The target is bL9, a protein of the large ribosomal subunit, here from Pseudomonadota. The site spans helices, strands and loops from both ends of its chain, and the binder is a nanobody. All structures and outcomes here come from computational prediction, with nothing measured at the bench.

Target sequence: MQVILLENIGNLGGLGDTVEVKAGYGRNFLIPKGKAVPATKANVAEFEARRAELEKAAAEALAAAQARGEKLAEVGLVTIAANAGDEGKLFGSIGTRDIADAVTAAGCEIDKAEVRLPEGALRETGEHVVAVQVHPEVMIDVTVAVVPE

Starting nanobody: EVQLVESGGGVVQPGGSLRLSCAASGFTISSYNLYWYRQAAGIERELIASILALGFTYYVDSVKGRFTISRDNSENTMYLQMNSLRAEDTGLYYCAAAEQYSHNDEDGFAMDYWGQGTLVTVSS

This is the structural model for those sequences.
């Protein structure tokens, strides 16, 4: 299926590009996420009529996310106390919600959905580098120190 | 508290019309993409229409030309106008919202908010 991109998508194209994608990828990911619309005659005409407005809105969203990212980077080291055994293994775990709450408490409000834990929850004490994605194009690494209570 | 509340469901004859409303509270819909999902008995919930914060609309083929999605940011409400209703349109209709520039994990699609659903019955 053909779609018009509403944001830059690295391996696919830029904002305003018409690209061919597998129908499942378009219908189950790009369109529901608002990253693209079907390249119908009506949607192409509407996008082109509004191109400058849409590009400006995307640039403003990116600029706002970059400002959030700069503020997030200024938080520095975020400390979470947790119950741990003798070898630094936690009795529980530290998940995305715990990290979002700790970063928010440290002065930069973020949502748990913005926290990336590709290997799952933290289960050990020590310093962990955790990626926080505040925009599809803006990702900030936050250092989380899990310390024994 | 964030809520999406659907209304306007009911019983209608084939060929009839209904207008569903989805009222949002606890957030402003202006920066959200909005969606209508339909769930027939024994079937998974399916996307039937969407309207992006940018104003673009999408419809599945089974409802295209019969259903119209719209939004009124000043009333903080989304609508689904359903015309030429058929027996197969019977189901529970959910509204959903996701932020315009989603920060969610790529591994799964998730809406930020869901409504509780409103029942539409098209009696034949």
């Amino acid at each position: 299926m053909q779609v018009i991109l509403l944001e830059n998508i690295g391996n696919l194209g830029g904002l305003g590009d018409t690209v061919e994608v597998k129908a499942g990828y378009g219908r189950n990911f790009l369109i529901p996420k608002g990253k693209a619309v079907p390249a119908t005659k009506a949607n192409v005409a509407e996008f082109e009529a509004r191109r400058a407005e849409l590009e400006k809105a995307a640039a403003e969203a990116l600029a706002a996310a970059q400002a959030r990212g700069e503020k997030l980077a200024e938080v520095g080291l975020v400390t979470i106390a947790a119950n741990a055994g003798d070898e630094g293994k936690l009795f529980g775990s530290i998940g995305t919600r715990d990290i979002a709450d700790a970063v928010t408490a440290a002065g930069c409000e973020i949502d748990k959905a913005e926290v990336r834990l590709p290997e799952g929850a933290l289960r050990e004490t020590g310093e962990h580098v955790v990626a926080v994605q505040v925009h599809p194009e803006v990702m900030i690494d936050v250092t989380v120190a899990v310390v024994p209570e | 508290e964030v809520q999406l509340v659907e209304s306007g469901g009911g019983v209608v004859q084939p060929g009839g019309s209904l207008r569903l409303s989805c009222a949002a509270s606890g957030f402003t819909i202006s920066s959200y993409n909005l969606y209508w999902y339909r769930q027939a008995a024994g079937i998974e919930r399916e996307l039937i229409a969407s309207i992006l914060a940018l104003g673009f609309t999408y419809y599945v083929d089974s409802v295209k030309g019969r259903f119209t999605i719209s939004r009124d940011n000043s009333e903080n409400t989304m609508y689904l106008q359903m015309n030429s209703l058929r027996a197969e349109d019977t189901g529970l209709y959910y509204c959903a919202a996701a932020e315009q520039y989603s920060h969610n994990d790529e591994d799964g699609f998730a809406m930020d908010y869901w409504g509780q659903g409103t029942l539409v019955t098209v009696s034949s």

Numbering runs sequentially along each chain, not by an antibody scheme. At the start, the binder's Tyr35 and Leu47 meet target Pro32, CDR2 lies against the target's N-terminal region, and CDR3 reaches from target Ala58 across to the C-terminal region. Each variant is one swap made on the best design so far and compared with it.

With Y101G in CDR3, predicted binding is far weaker. The tyrosine rests against target Ala58 and Ala61, two small helix residues that leave room for a broad ring. With glycine, the nanobody cannot be placed reliably, so there are no new contacts to read. Losing the ring and loosening the loop could both contribute. Tyr101 stays.

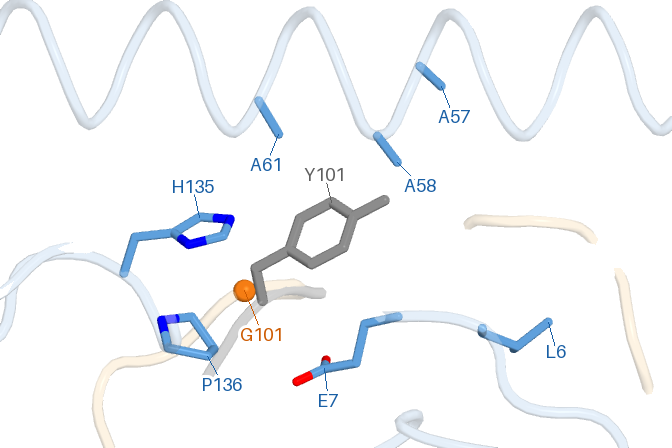
Y101G laid onto the earlier pose near target Ala58 and Ala61, with the old side chain gray, the new residue orange and the target's residues blue. Only one of the repeated predictions is pictured each time, with dashes for its possible hydrogen bonds; the text counts only contacts that most of the models share.

H103V, also in CDR3, is predicted to improve binding greatly. Histidine touches target Glu114 and Val134 and hydrogen-bonds to the Val134 backbone. Valine gives up that bond and settles against target Glu114, Gln133, His135 and Pro136, while its own backbone still bonds to target Arg116. A compact nonpolar side chain seems to fit the carbon-rich parts of these residues better. Val103 is carried forward.

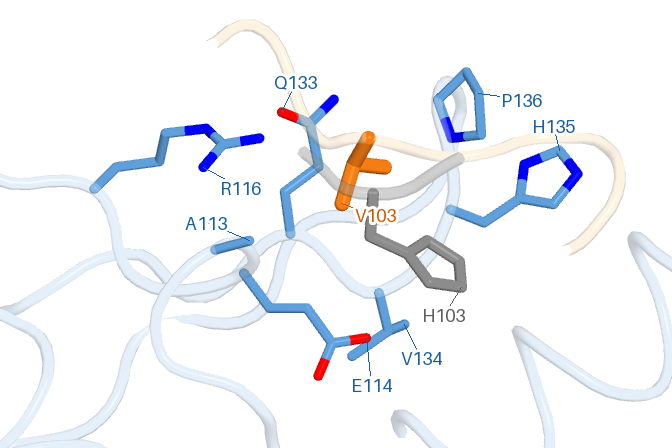
H103V among target Glu114, Arg116 and Gln133 through Pro136.

In CDR2, F56V makes the modelled interaction much weaker. The phenylalanine sits among target Leu6, Val37, Glu46, Phe47 and Leu54, a mostly hydrophobic patch. The valine variant yields no trustworthy arrangement of the complex. Valine is hydrophobic too, but presumably too short to fill the space the ring occupies, and the swap is dropped.

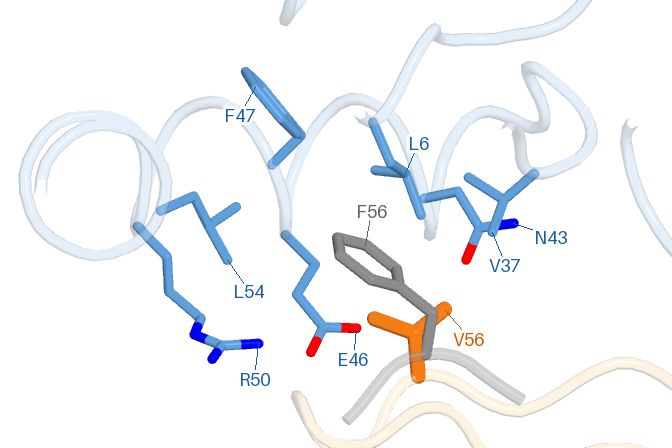
F56V superimposed on the earlier pose, with target Leu6, Val37, Phe47 and Leu54.

Predicted affinity is lower with L54R in CDR2. The binder's Leu54 leans on the target's own Leu54 and makes a backbone hydrogen bond to target Arg50. Arginine keeps both and also reaches target Leu6, bonding to its backbone, but binder Gln100 loses a hydrogen bond to target Gly34. Placing a charge beside leucines may cost more than the new contact returns.

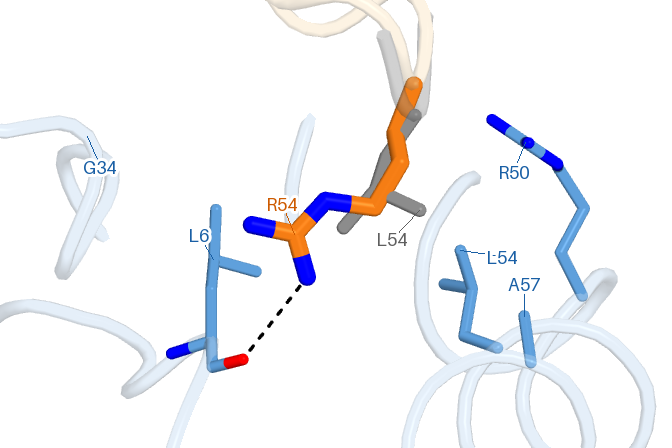
L54R beside target Leu6, Arg50 and Leu54.

L54E puts the opposite charge there, and the predicted effect is negative. Glutamate preserves the contacts with target Arg50 and Leu54. Binder Gly108 and Phe109 pick up contacts with target Lys33 and Pro32, respectively, while the Gln100 bond again disappears. Since both charges fall short, the position probably prefers a nonpolar side chain, and the binder keeps its leucine.

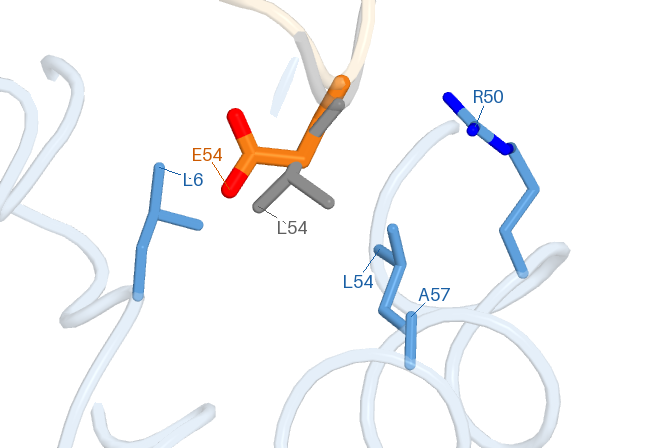
L54E with target Leu6, Arg50, Leu54 and Ala57.

At the base of CDR3, A98L gives stronger predicted binding. Alanine has no consistent contact with the target, whereas leucine reaches target Lys33, whose long hydrocarbon stem can suit a nonpolar partner. Further along the loop, binder Asp105 gains contact with target Phe29 and a salt bridge to Lys35, and the backbone of binder Ala110 bonds to target Lys33.

The benefit may therefore include a better-seated loop. The Gln100 bond is lost here too, so its loss alone is an unlikely explanation for the results at position 54. Leu98 joins the best design so far.

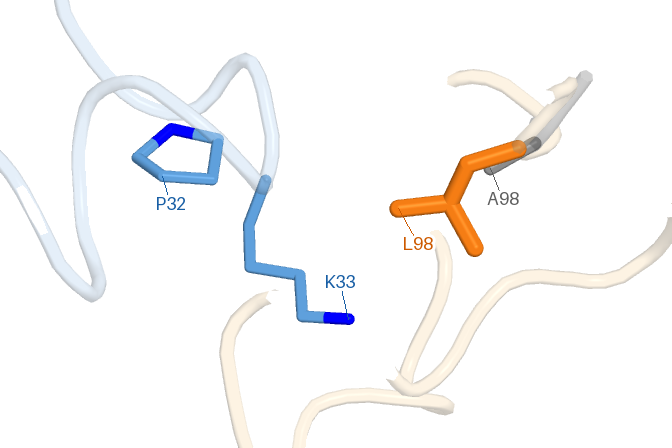
A98L next to target Pro32 and Lys33.

V103H restores the starting residue in this new background, and predicted affinity is far lower. Histidine touches all of valine's partners, adds target Val134 and hydrogen-bonds to the backbone of target Gln133. Meanwhile binder Tyr101 loses target Glu7 and His135, and binder Asn104 loses target Ala113. The larger ring appears to make its contacts at its neighbours' expense, so valine remains.

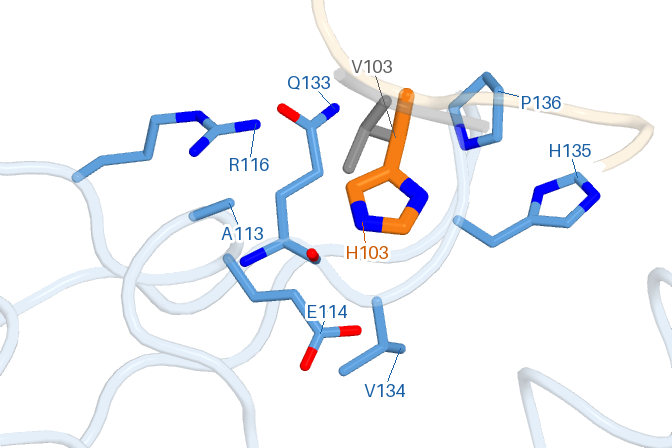
V103H with target Ala113, Glu114, Gln133, Val134 and His135.

The modelled interaction gets weaker with V103S. Serine keeps the backbone bond to target Arg116 and adds hydrogen bonds to the backbones of target Gln133 and His135, but of valine's close packing only that with Gln133 survives. Binder Tyr35 also loses its bond to target Gly34. Taken with histidine, this suggests that a snug nonpolar fit matters more here than extra hydrogen bonds. Val103 is retained.

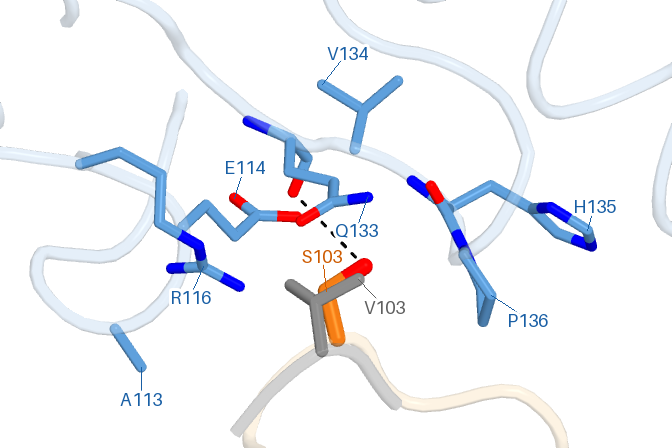
V103S near target Arg116, Gln133, His135 and Pro136.

A110E, later in CDR3, is predicted to impair binding. Alanine's backbone bond to target Lys33 goes, and the glutamate only grazes target Lys112. Binder Glu106 and Phe109 gain contacts, but Tyr35, Asn104 and Asp105 give some up. The acid seems to rearrange the loop without finding a firm partner, and Ala110 stays.

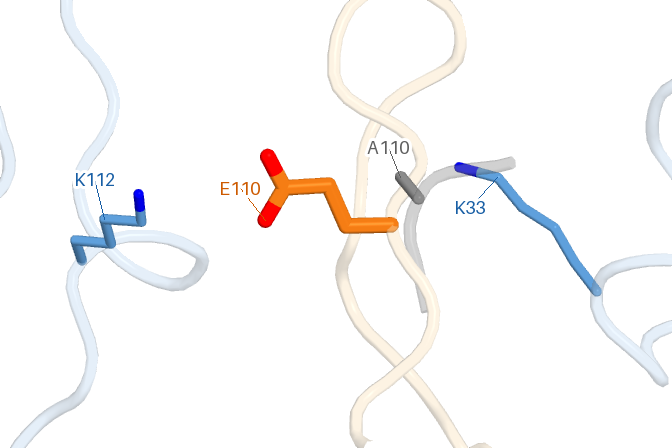
A110E with target Lys33 and Lys112.

D105N leaves predicted binding essentially unchanged. Asparagine has nearly the shape of aspartate and still lies against target Phe29, but being neutral it cannot form the salt bridge to target Lys35. That bridge apparently adds little, as is common for charge pairs that compete with water. The best design so far keeps Asp105.

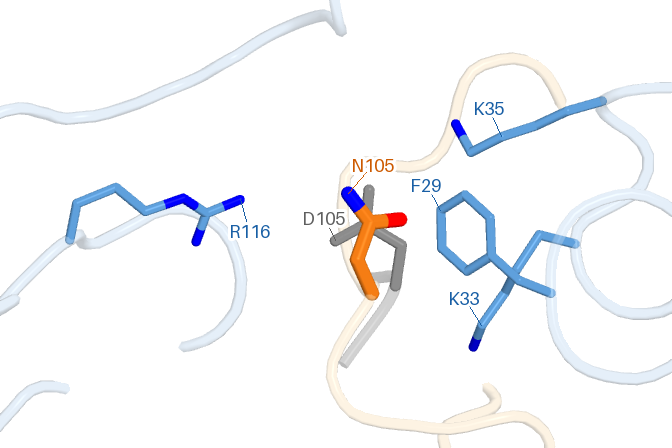
D105N near target Phe29, Lys35 and Arg116.

With G108K in CDR3, predicted affinity is higher. Glycine only brushes target Asn28 and Lys33, while lysine lies along target Asn28 and Pro32 and hydrogen-bonds to Asn28. Binder Asp105 also switches its salt bridge from target Lys35 to Arg116. A long carbon chain with a polar tip plausibly suits this pairing of a proline ring and an amide. Lys108 is carried forward.

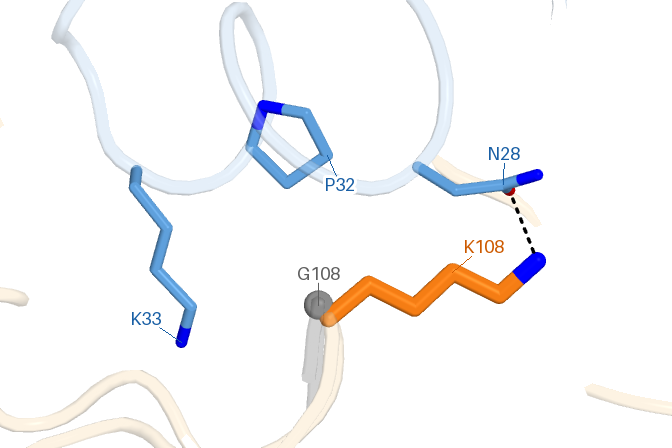
G108K beside target Asn28, Pro32 and Lys33.

The predicted effect of S102W is strongly negative. Serine makes only glancing contact with target Lys35 and Pro136. Tryptophan reaches target Ala113 and forms a backbone bond to Lys35, but binder Asn104, Asp105 and Lys108 lose their respective polar links to target Lys33, Arg116 and Asn28. The bulky ring probably displaces the rest of CDR3, so a lightly engaged position need not have room to spare. Ser102 stays.

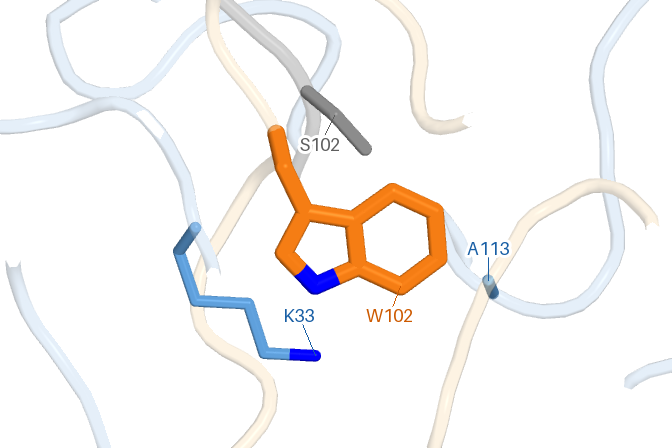
S102W with target Lys33 and Ala113.

Predicted binding is weaker with L98E. Glutamate lies against target Lys33 as leucine does and adds a salt bridge to it. Binder Tyr101 and Glu106 gain contacts, but binder Asn104 loses target Lys33 and Ala113, and Asp105 loses its bridge to target Arg116. The new charge pair seemingly cannot offset these losses along the loop, and leucine is kept.

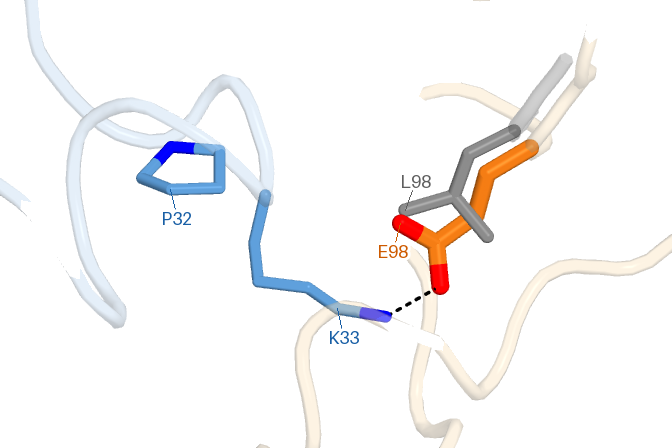
L98E alongside target Pro32 and Lys33.

Back in CDR2, F56R lowers predicted affinity sharply. Phenylalanine occupies its largely hydrophobic patch, here also touching target Asn43, while the arginine variant has no dependable placement. Arginine offers length, and target Glu46 is nearby, but burying a charge among nonpolar residues is likely costly. Together with the valine result, this points to a need for both bulk and hydrophobicity. Phe56 remains.

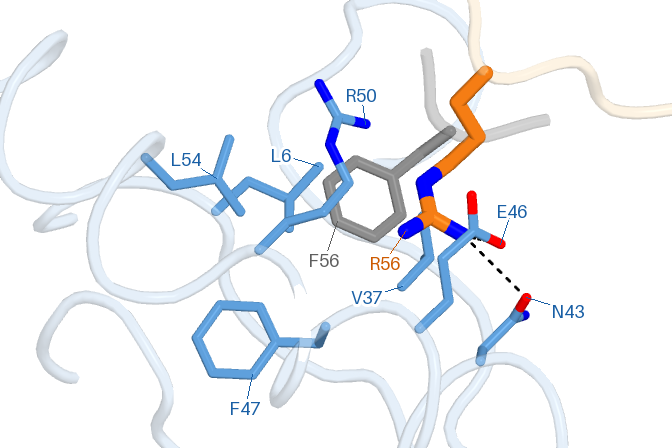
F56R laid over the earlier pose, among target Leu6, Val37, Asn43, Glu46 and Phe47.

Y101D makes the modelled interaction weaker. In the best design so far, the tyrosine spans target Glu7, Ala58, Ala61 and His135. Aspartate loses that packing and puts a negative charge close to Glu7. Repulsion may contribute, though the glycine result suggests that losing the ring is itself costly. The swap is not kept.

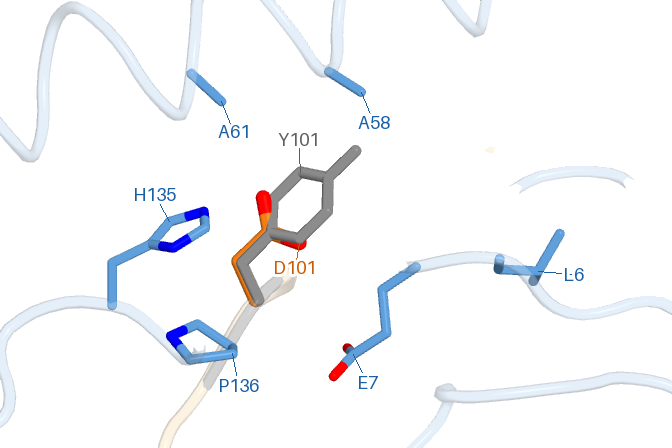
Y101D with target Glu7, Ala58, Ala61 and His135.

The best design overall combines H103V, A98L and G108K. Its predicted binding is far stronger than that of the start, and its interface is modelled with confidence.

Final nanobody: EVQLVESGGGVVQPGGSLRLSCAASGFTISSYNLYWYRQAAGIERELIASILALGFTYYVDSVKGRFTISRDNSENTMYLQMNSLRAEDTGLYYCAALEQYSVNDEDKFAMDYWGQGTLVTVSS

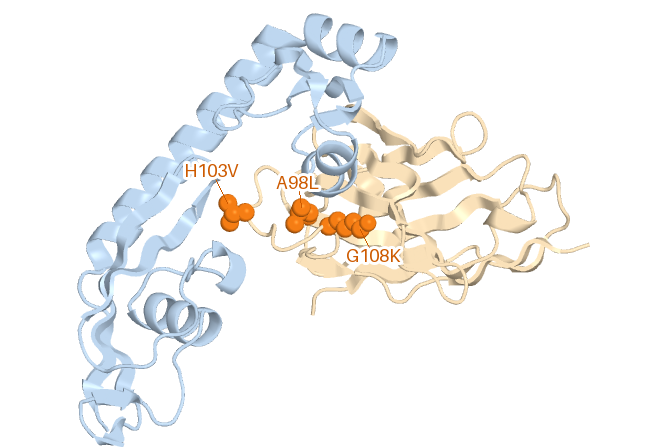
The whole final complex, with the target pale blue, the binder pale orange and the side chains that differ from the start as orange spheres.

Against this target, the predictions favor aromatic anchors at binder positions 56 and 101: phenylalanine in the patch around target Val37 and Phe47, and tyrosine across target Ala58 and Ala61. They also favor a compact nonpolar valine at binder position 103, leucines at 54 and 98, and a lysine at 108 that reaches target Asn28. The target stretch from Ile31 to Gly34 is a hub, met by CDR3 backbone hydrogen bonds and by binder Tyr35, Leu47, Leu52 and Tyr58, although no swap tests those residues.

The predictions argue against shrinking or charging either anchor, a charge at binder position 54, glutamate at 98 or 110, histidine or serine at 103, and tryptophan's bulk at 102. Well-fitted packing generally fares better here than an added hydrogen bond or salt bridge, especially when that addition costs CDR3 its other contacts.